# Editing a minibinder against a bacterial thioredoxin domain-containing protein

The surface this binder covers, on a bacterial thioredoxin domain-containing protein, is a short helix with its neighboring loops and a little of a nearby strand. It offers a mixture of hydrophobic side chains, charges and exposed backbone.

Target sequence: MAQSLSRRATLAGLGASLAAGPALARPPFQLRGEGQPLLSPPIISEDGSTGKLADFAGKVILLNIWATWCPPCREEMPALDRLHGRLAGADFMVLPLCIDDTGIQRGRRFFDEIGIRYLPLFWAESLRVQLAFAFIGLPTTLLVNRQSQEIGRLPGPYDWDSDEADQQILDSLA

Starting minibinder, 77 residues: QKISGEELRRFIFEEDFDRSFIKALLRVFRQNGIISEEEAAAGAKMPDAEAKAFIRKIARENPDFFKGEIRLFPPGQ

Folding the sequences together gives this model.
């Protein structure tokens, strides 16, 4: 066991930084205290079945609204795949909602091309999604609580490999 | 961002939409100055069939609103 304290005091005095710590990465969401109701557009699964967001009630959902023609959407998708692979389960999933007006097939082709391993794929009509969620650009990611209510919203891409994202998602499961 | 006015008009007249989309459409009309806050609130309290008729009446009365693109979140006043 090391019990010497004198050497640390010398190094700390010479290298003192005015920063209390490193610049912290921002977590993805500014969380709401109470959930906000979400409109319910029809959501199409890859097996062709039609559902709605409430079908996933009981899970916290990372709802990612994207399109294959959206470069920042495409760029963040591998990290979302990894996030889903490490955190999805009984309590959580990523729900990638493709809004290509040509249907789900381009999204499937893109997922195959980049080697998506874990993510599911869903599709919805662009107009209904725009009316339901009132997003202003792509990608837009919503954090949805177990009661299908919005508790966070992030316009634009994010580094979903970050510890800050994992921690915030895990905290929302409590 | 903006949506196609022609697609929105078609949705209003040709689709079956529920209470949630009634509220969304009233919001779009209010945010774009087509109806007042008071009219939007009154429409939101109507029974569904009446609210749909109200929304369709507004759409028929404002055909130029649906030409081109419609703003979902208008810029600051």
């Amino acid at each position: 066991m090391a019990q010497s304290l004198s050497r640390r005091a010398t190094l700390a005095g010479l290298g003192a930084s005015l920063a209390a710590g490193p610049a912290l990465a921002r977590p993805p969401f500014q969380l709401r205290g109470e959930g906000q109701p979400l409109l319910s557009p029809p959501i199409i699964s890859e097996d062709g079945s039609t559902g709605k967001l409430a079908d996933f009630a009981g899970k916290v959902i990372l709802l990612n609204i994207w399109a294959t023609w959206c470069p920042p959407c495409r760029e963040e998708m591998p990290a979302l795949d990894r996030l889903h692979g490490r955190l999805a389960g009984a309590d959580f999933m990523v729900l990638p909602l493709c809004i290509d007006d040509t249907g789900i097939q381009r999204g499937r082709r893109f997922f195959d091309e980049i080697g998506i391993r874990y993510l599911p794929l869903f599709w919805a009509e662009s107009l209904r999604v725009q009316l339901a969620f009132a997003f202003i650009g792509l990608p837009t990611t919503l954090l949805v609580n177990r009661q299908s209510q919005e508790i966070g919203r992030l316009p634009g891409p994010y580094d979903w490999d970050s510890d800050e994202a994992d921690q915030q998602i895990l905290d929302s499961l409590a | 961002q903006k949506i196609s006015g022609e697609e929105l008009r078609r949705f209003i007249f040709e689709e079956d939409f529920d209470r949630s989309f009634i509220k969304a459409l009233l919001r779009v009309f209010r945010q774009n100055g087509i109806i007042s806050e008071e009219e939007a609130a009154a429409g939101a309290k109507m029974p569904d069939a009446e609210a749909k008729a109200f929304i369709r009446k507004i759409a028929r009365e404002n055909p130029d609103f649906f030409k081109g693109e419609i703003r979902l979140f208008p810029p600051g006043q």

All structures and binding outcomes here come from calculation, not experiment. Each mutant is made from the best design so far and compared with it.

## K45R

K45R, in the binder's third helix, has an essentially neutral predicted effect and is not kept. The edit preserves the positive charge, and neither version can be placed reliably on the target, so there are no contacts to compare.

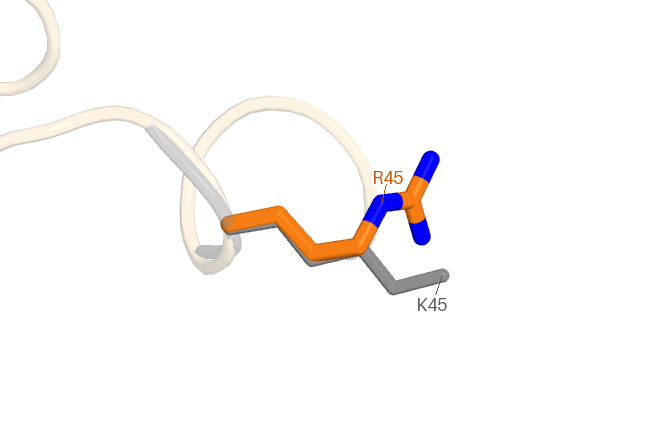
The K45R site, with the old binder laid onto the new pose; in close-ups the old side chain is gray, the new one orange and any target residues blue. Here and below, any dashes link polar atoms that lie close in one sampled model; the text counts only contacts that most of the models share.

## K2R and F21L

With K2R in the first strand and F21L in the second helix, the mutant is a better predicted binder, and both edits carry forward. The binder now has a defined position, with its Leu21 against Arg128 and Leu131 of the target helix, while its Arg2 makes no lasting contact. Leucine may fit there more easily than an aromatic ring, but the edits are not tested separately.

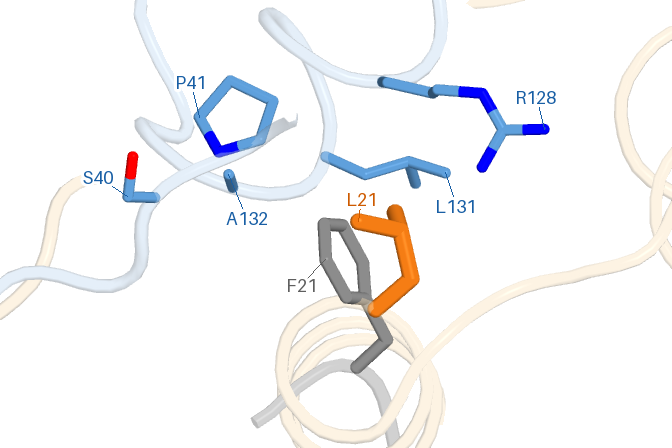
F21L with target Ser40, Pro41, Arg128, Leu131 and Ala132.

## K23D and R27E

The calculation strongly disfavors K23D with R27E, both in the second helix. Beforehand, binder Lys23 lies against target Leu39, and binder Arg27 hydrogen-bonds to the backbone of target Leu131 and Ala132. Afterward, the binder has no reliable placement. The acidic side chains are shorter and cannot donate hydrogen bonds to backbone carbonyls, which plausibly explains the loss.

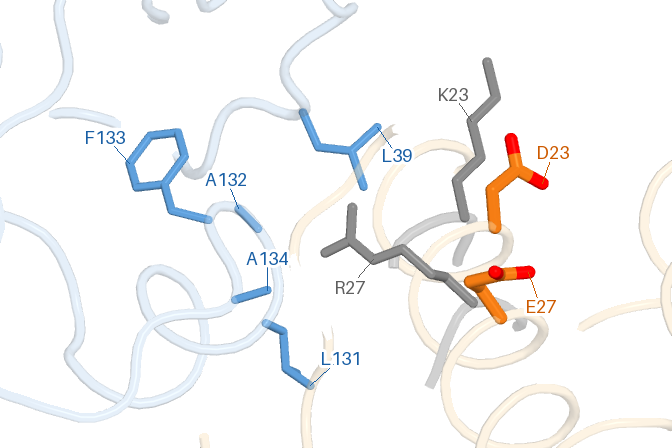
K23D and R27E with target Leu39 and Leu131 through Ala134.

## F11L and F73K

Combining F11L in the first helix with F73K in a loop gives a mutant that outperforms in silico and becomes the best design so far. Binder Phe11 contacts target Leu127, Arg128 and Leu131, whereas leucine reaches only Leu127 and Arg128. Position 73 just grazes target Ala134 either way. Elsewhere, binder Glu7 eases off target Leu127, and binder Glu15 approaches the like-charged target Glu125. These contacts do not explain the gain, and neither edit can be credited alone.

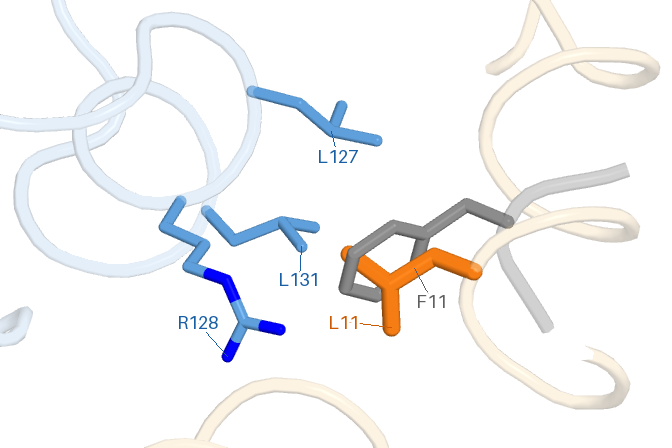
F11L with target Leu127, Arg128 and Leu131.

## K73Y

K73Y leaves predicted binding about the same, so lysine stays. Both side chains merely brush target Ala134, suggesting that this loop position contributes little directly.

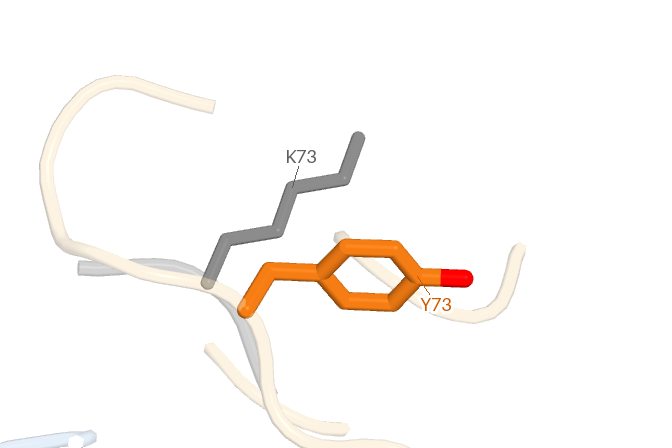
The K73Y site, with no target residue near enough to draw.

## R27F

For R27F, the predicted effect is strongly negative. Binder Arg27 hydrogen-bonds to the backbone of target Leu131 and Ala132, near the helix end where carbonyls tend to lack partners. Phenylalanine has no side-chain donor to offer them, which may be why the mutant finds no settled position.

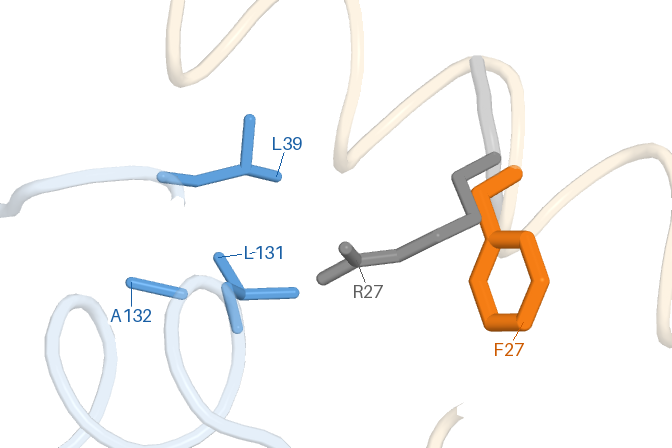
R27F with target Leu39, Leu131 and Ala132.

## S20E

S20E, in the second helix, is favored by the calculation and is kept. Like serine, glutamate hydrogen-bonds to the backbone of target Ser40, and here it also rests against target Leu39. Its longer reach may suit this loop, even though binder Gln1 loses its hydrogen bond to target Gln130 and its contact with Phe135.

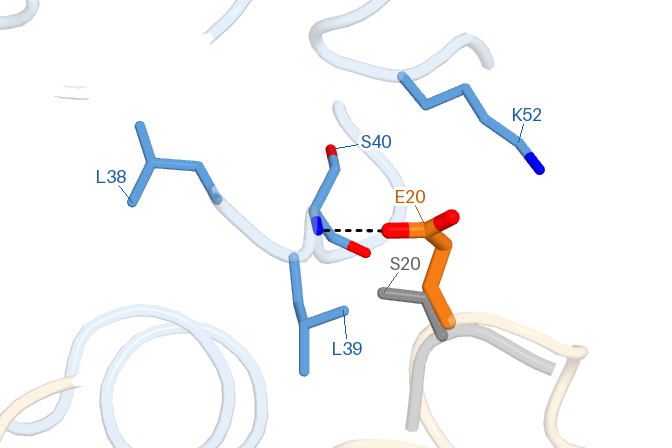
S20E with target Leu38, Leu39, Ser40 and Lys52.

## V28I and G76Q

The mutant carrying V28I in the second helix and G76Q in the tail is a much poorer predicted binder. Binder Ile28 presses on target Leu131, which valine only skims, while position 76 stays marginal to target Gln36. Binder Gln1 gains hydrogen bonds to target Gln130 and the Gly137 backbone. However, binder Leu11 leaves target Arg128, and binder Arg27 loses its bond to target Ala132. Extra bulk at 28 might displace the helix, though replacing a flexible glycine could also matter.

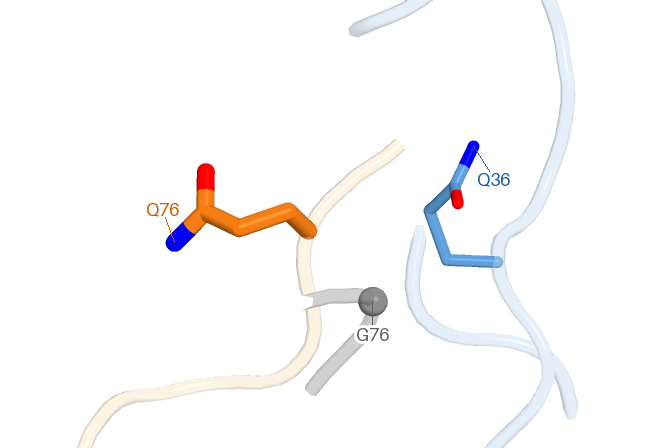
G76Q beside target Gln36.

## E7F

E7F, in the first helix, underperforms by a wide margin in silico. Binder Glu7 makes only glancing contact with target Leu127, and with phenylalanine the binder cannot be placed reliably. So slight a contact does not account for so large a loss.

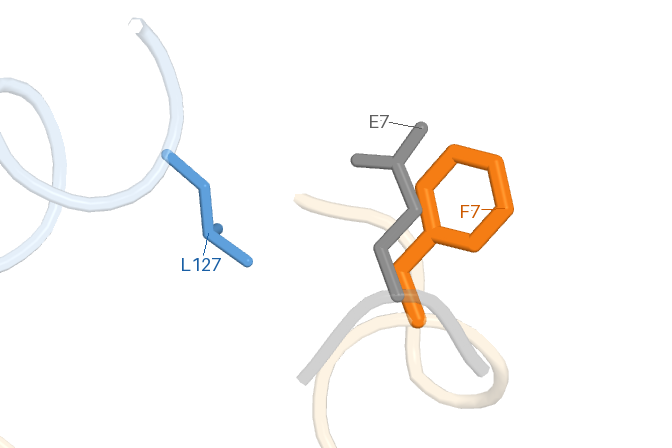
E7F beside target Leu127.

## Q1S

The predicted effect of Q1S, in the first strand, is positive, and the edit carries forward. Binder Gln1 sits against target Ile136. Serine keeps that contact and adds hydrogen bonds to target Gln130 and the Phe135 backbone. A smaller residue probably lets the binder's terminus settle closer to this target loop.

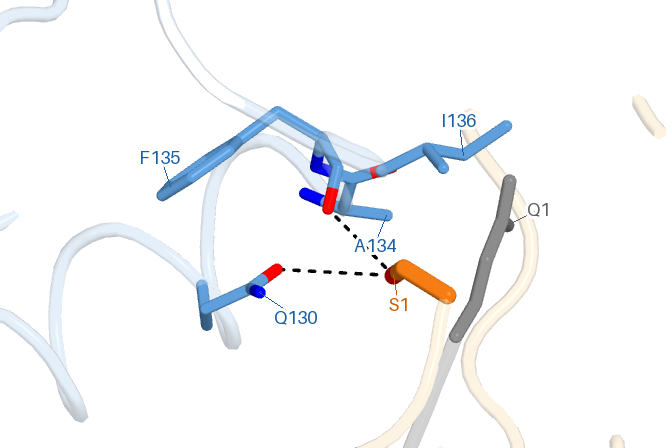
Q1S with target Gln130, Ala134, Phe135 and Ile136.

## E20S and K73P

Together, E20S and K73P are heavily disfavored by the calculation. Binder position 20 still bonds to the backbone of target Ser40, and position 73 still only brushes target Ala134. The changes lie elsewhere: binder Pro75 meets target Arg153, and binder Arg27 loses its bond to target Ala132. This suggests a shift in how the binder sits, which either the shorter serine or the rigid proline could cause.

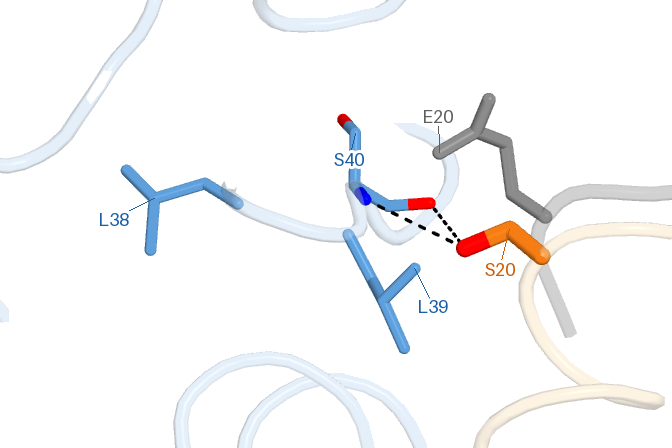
E20S with target Leu38, Leu39 and Ser40.

## I3S

I3S, in the first strand, makes a far poorer predicted binder. Binder Ile3 nestles against target Leu127 and Gln130, whereas serine holds no steady contact. Binder Leu8 picks up target Leu127, but binder Ser1 loses its hold on target Gln130, Phe135 and Ile136. The hydrophobic isoleucine seems to anchor the whole N-terminal segment.

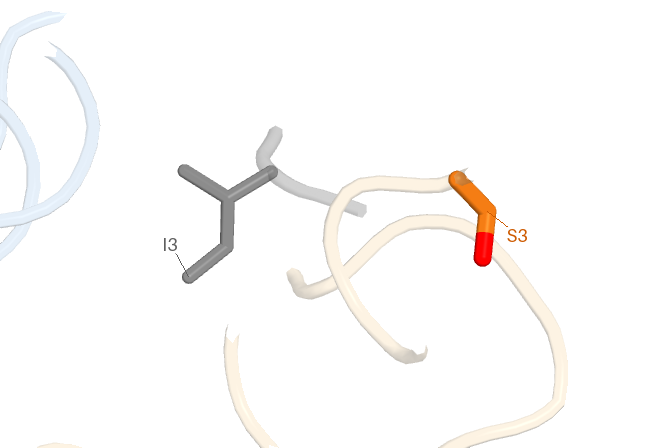
The I3S site, with the old binder laid onto the new pose.

## A24W

A24W, in the second helix, has a large negative predicted effect. Binder Ala24 sits directly against target Leu131, and the tryptophan mutant has no dependable placement. Where a methyl group already reaches the target, there is probably no room for an indole ring.

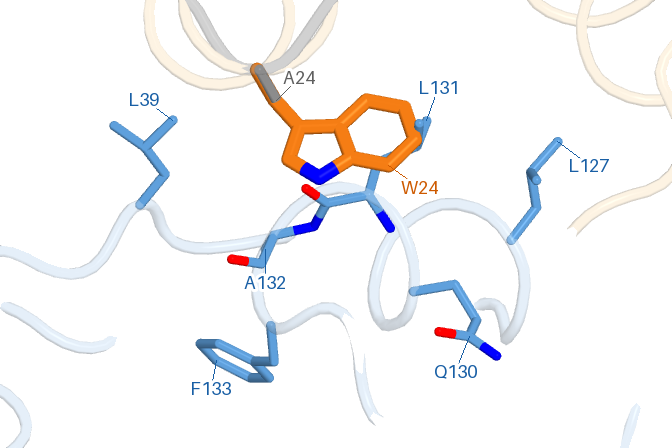
A24W laid onto the earlier design's pose, with target Leu39, Leu127 and Gln130 through Phe133.

## E15D and P75L

With the loop edits E15D and P75L, the mutant underperforms in silico. Binder Asp15, like glutamate, forms a salt bridge with target Arg128 while lying near the negative target Glu125. Binder Leu75 settles onto target Pro37, Leu38 and Leu39, replacing proline's faint, scattered contacts. Meanwhile, binder Leu21 loses target Leu131, and binder Arg27 loses its bond to target Ala132. The new packing at the edge may come at the center's expense, though neither edit is isolated.

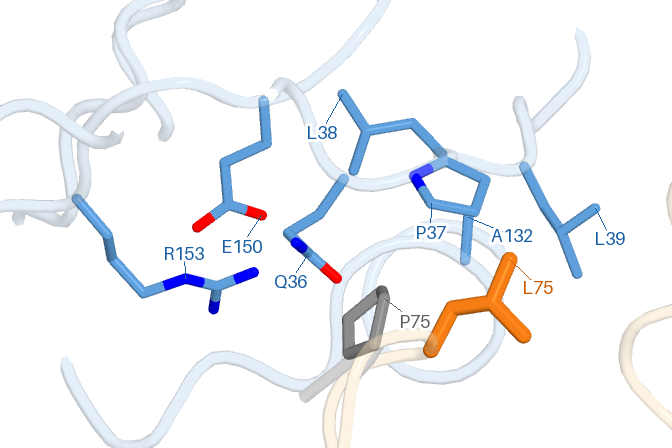
P75L with target Gln36 through Leu39, Ala132, Glu150 and Arg153.

## E15R

The calculation favors E15R, which becomes the best design so far. Reversing the charge turns a likely repulsion from target Glu125 into a salt bridge. Target Arg128, the old partner of binder Glu15, now pairs with binder Asp18, and binder Arg27 gains contact with target Leu39. Better charge matching appears to outweigh the losses: binder Asp16 gives up a backbone hydrogen bond to target Arg128, and binder Leu21 and Leu25 leave target Leu131.

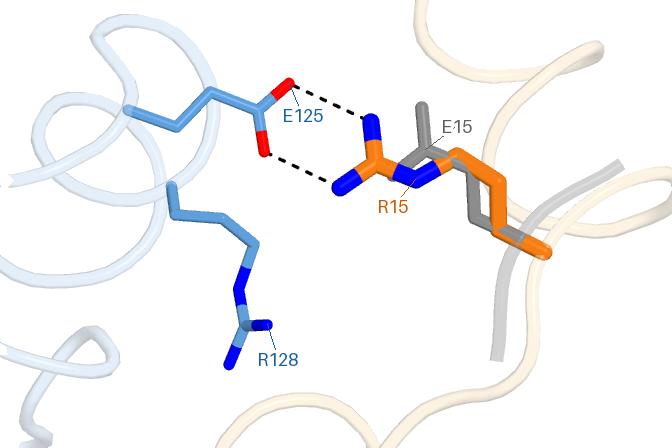
E15R with target Glu125 and Arg128.

## E20S

On its own, E20S gives a much poorer predicted binder. Binder Glu20 hydrogen-bonds to the backbone of target Ser40, and with serine the complex is no longer well defined. This edit could therefore explain the earlier loss alongside K73P. Serine makes the same bond in earlier designs, so glutamate's advantage presumably lies in its reach or charge.

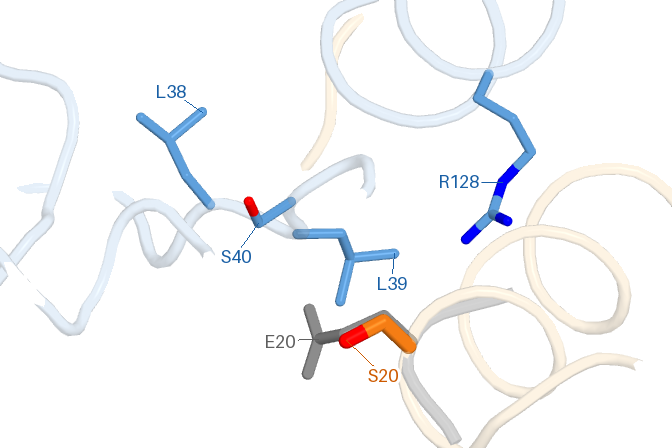
E20S laid onto the earlier design's pose, with target Leu38, Leu39, Ser40 and Arg128.

## R27M

R27M is strongly disfavored by the calculation. Methionine preserves arginine's contact with target Leu39 but loses the hydrogen bonds to the backbone of target Leu131 and Ala132. Glutamate, phenylalanine and methionine all lack arginine's donors and positive charge, so its guanidinium group is the likely requirement.

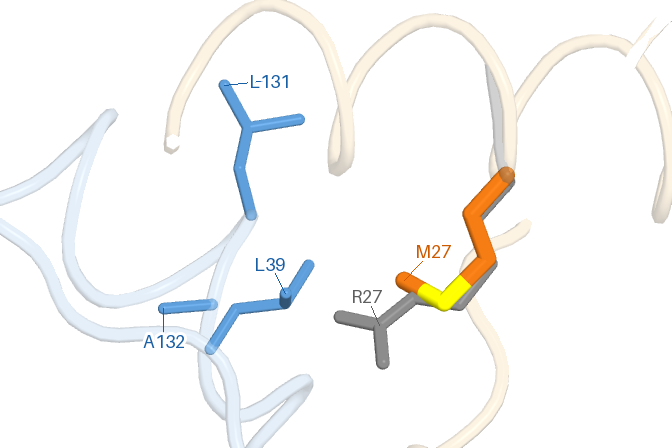
R27M with target Leu39, Leu131 and Ala132.

## The final design: Q1S, K2R, F11L, E15R, S20E, F21L and F73K

The best design overall is the one completed by E15R. It is a far better predicted binder than the start, with a confidently modelled interface.

Final sequence: SRISGEELRRLIFERDFDRELIKALLRVFRQNGIISEEEAAAGAKMPDAEAKAFIRKIARENPDFFKGEIRLKPPGQ

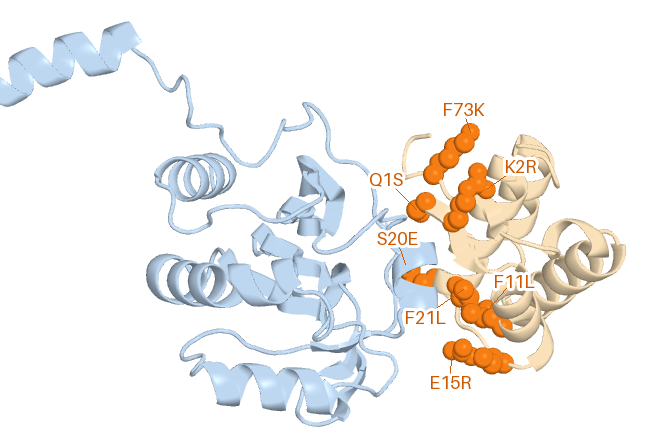
The final complex, with the target pale blue, the binder pale orange and side chains that differ from the start as orange spheres.

## What this target wants from a binder

The predictions favor aliphatic side chains over the target helix. Binder Ile3 and Leu11 cover target Leu127, binder Leu8, Ala24 and Leu72 gather around target Leu131, and binder Leu21 lies along target Arg128. At the margins, binder Lys23 rests on target Leu39, and binder Pro74 on target Ala134 and Arg153.

They also favor polar groups that reach exposed target backbone: arginine at binder position 27 for Leu131 and Ala132, glutamate at 20 for Ser40, and serine at 1 for Ala134 and Phe135. Charges are best matched, with binder Arg15 facing target Glu125 and binder Asp18 facing target Arg128.

The calculations argue against replacing binder Arg27, shrinking Ile3 or Glu20 to serine, or putting tryptophan at 24 or phenylalanine at 7. Added packing from binder positions 28 or 75 also deserves caution, since the mutants that gain it lose Arg27's bond to target Ala132 and are poorer predicted binders.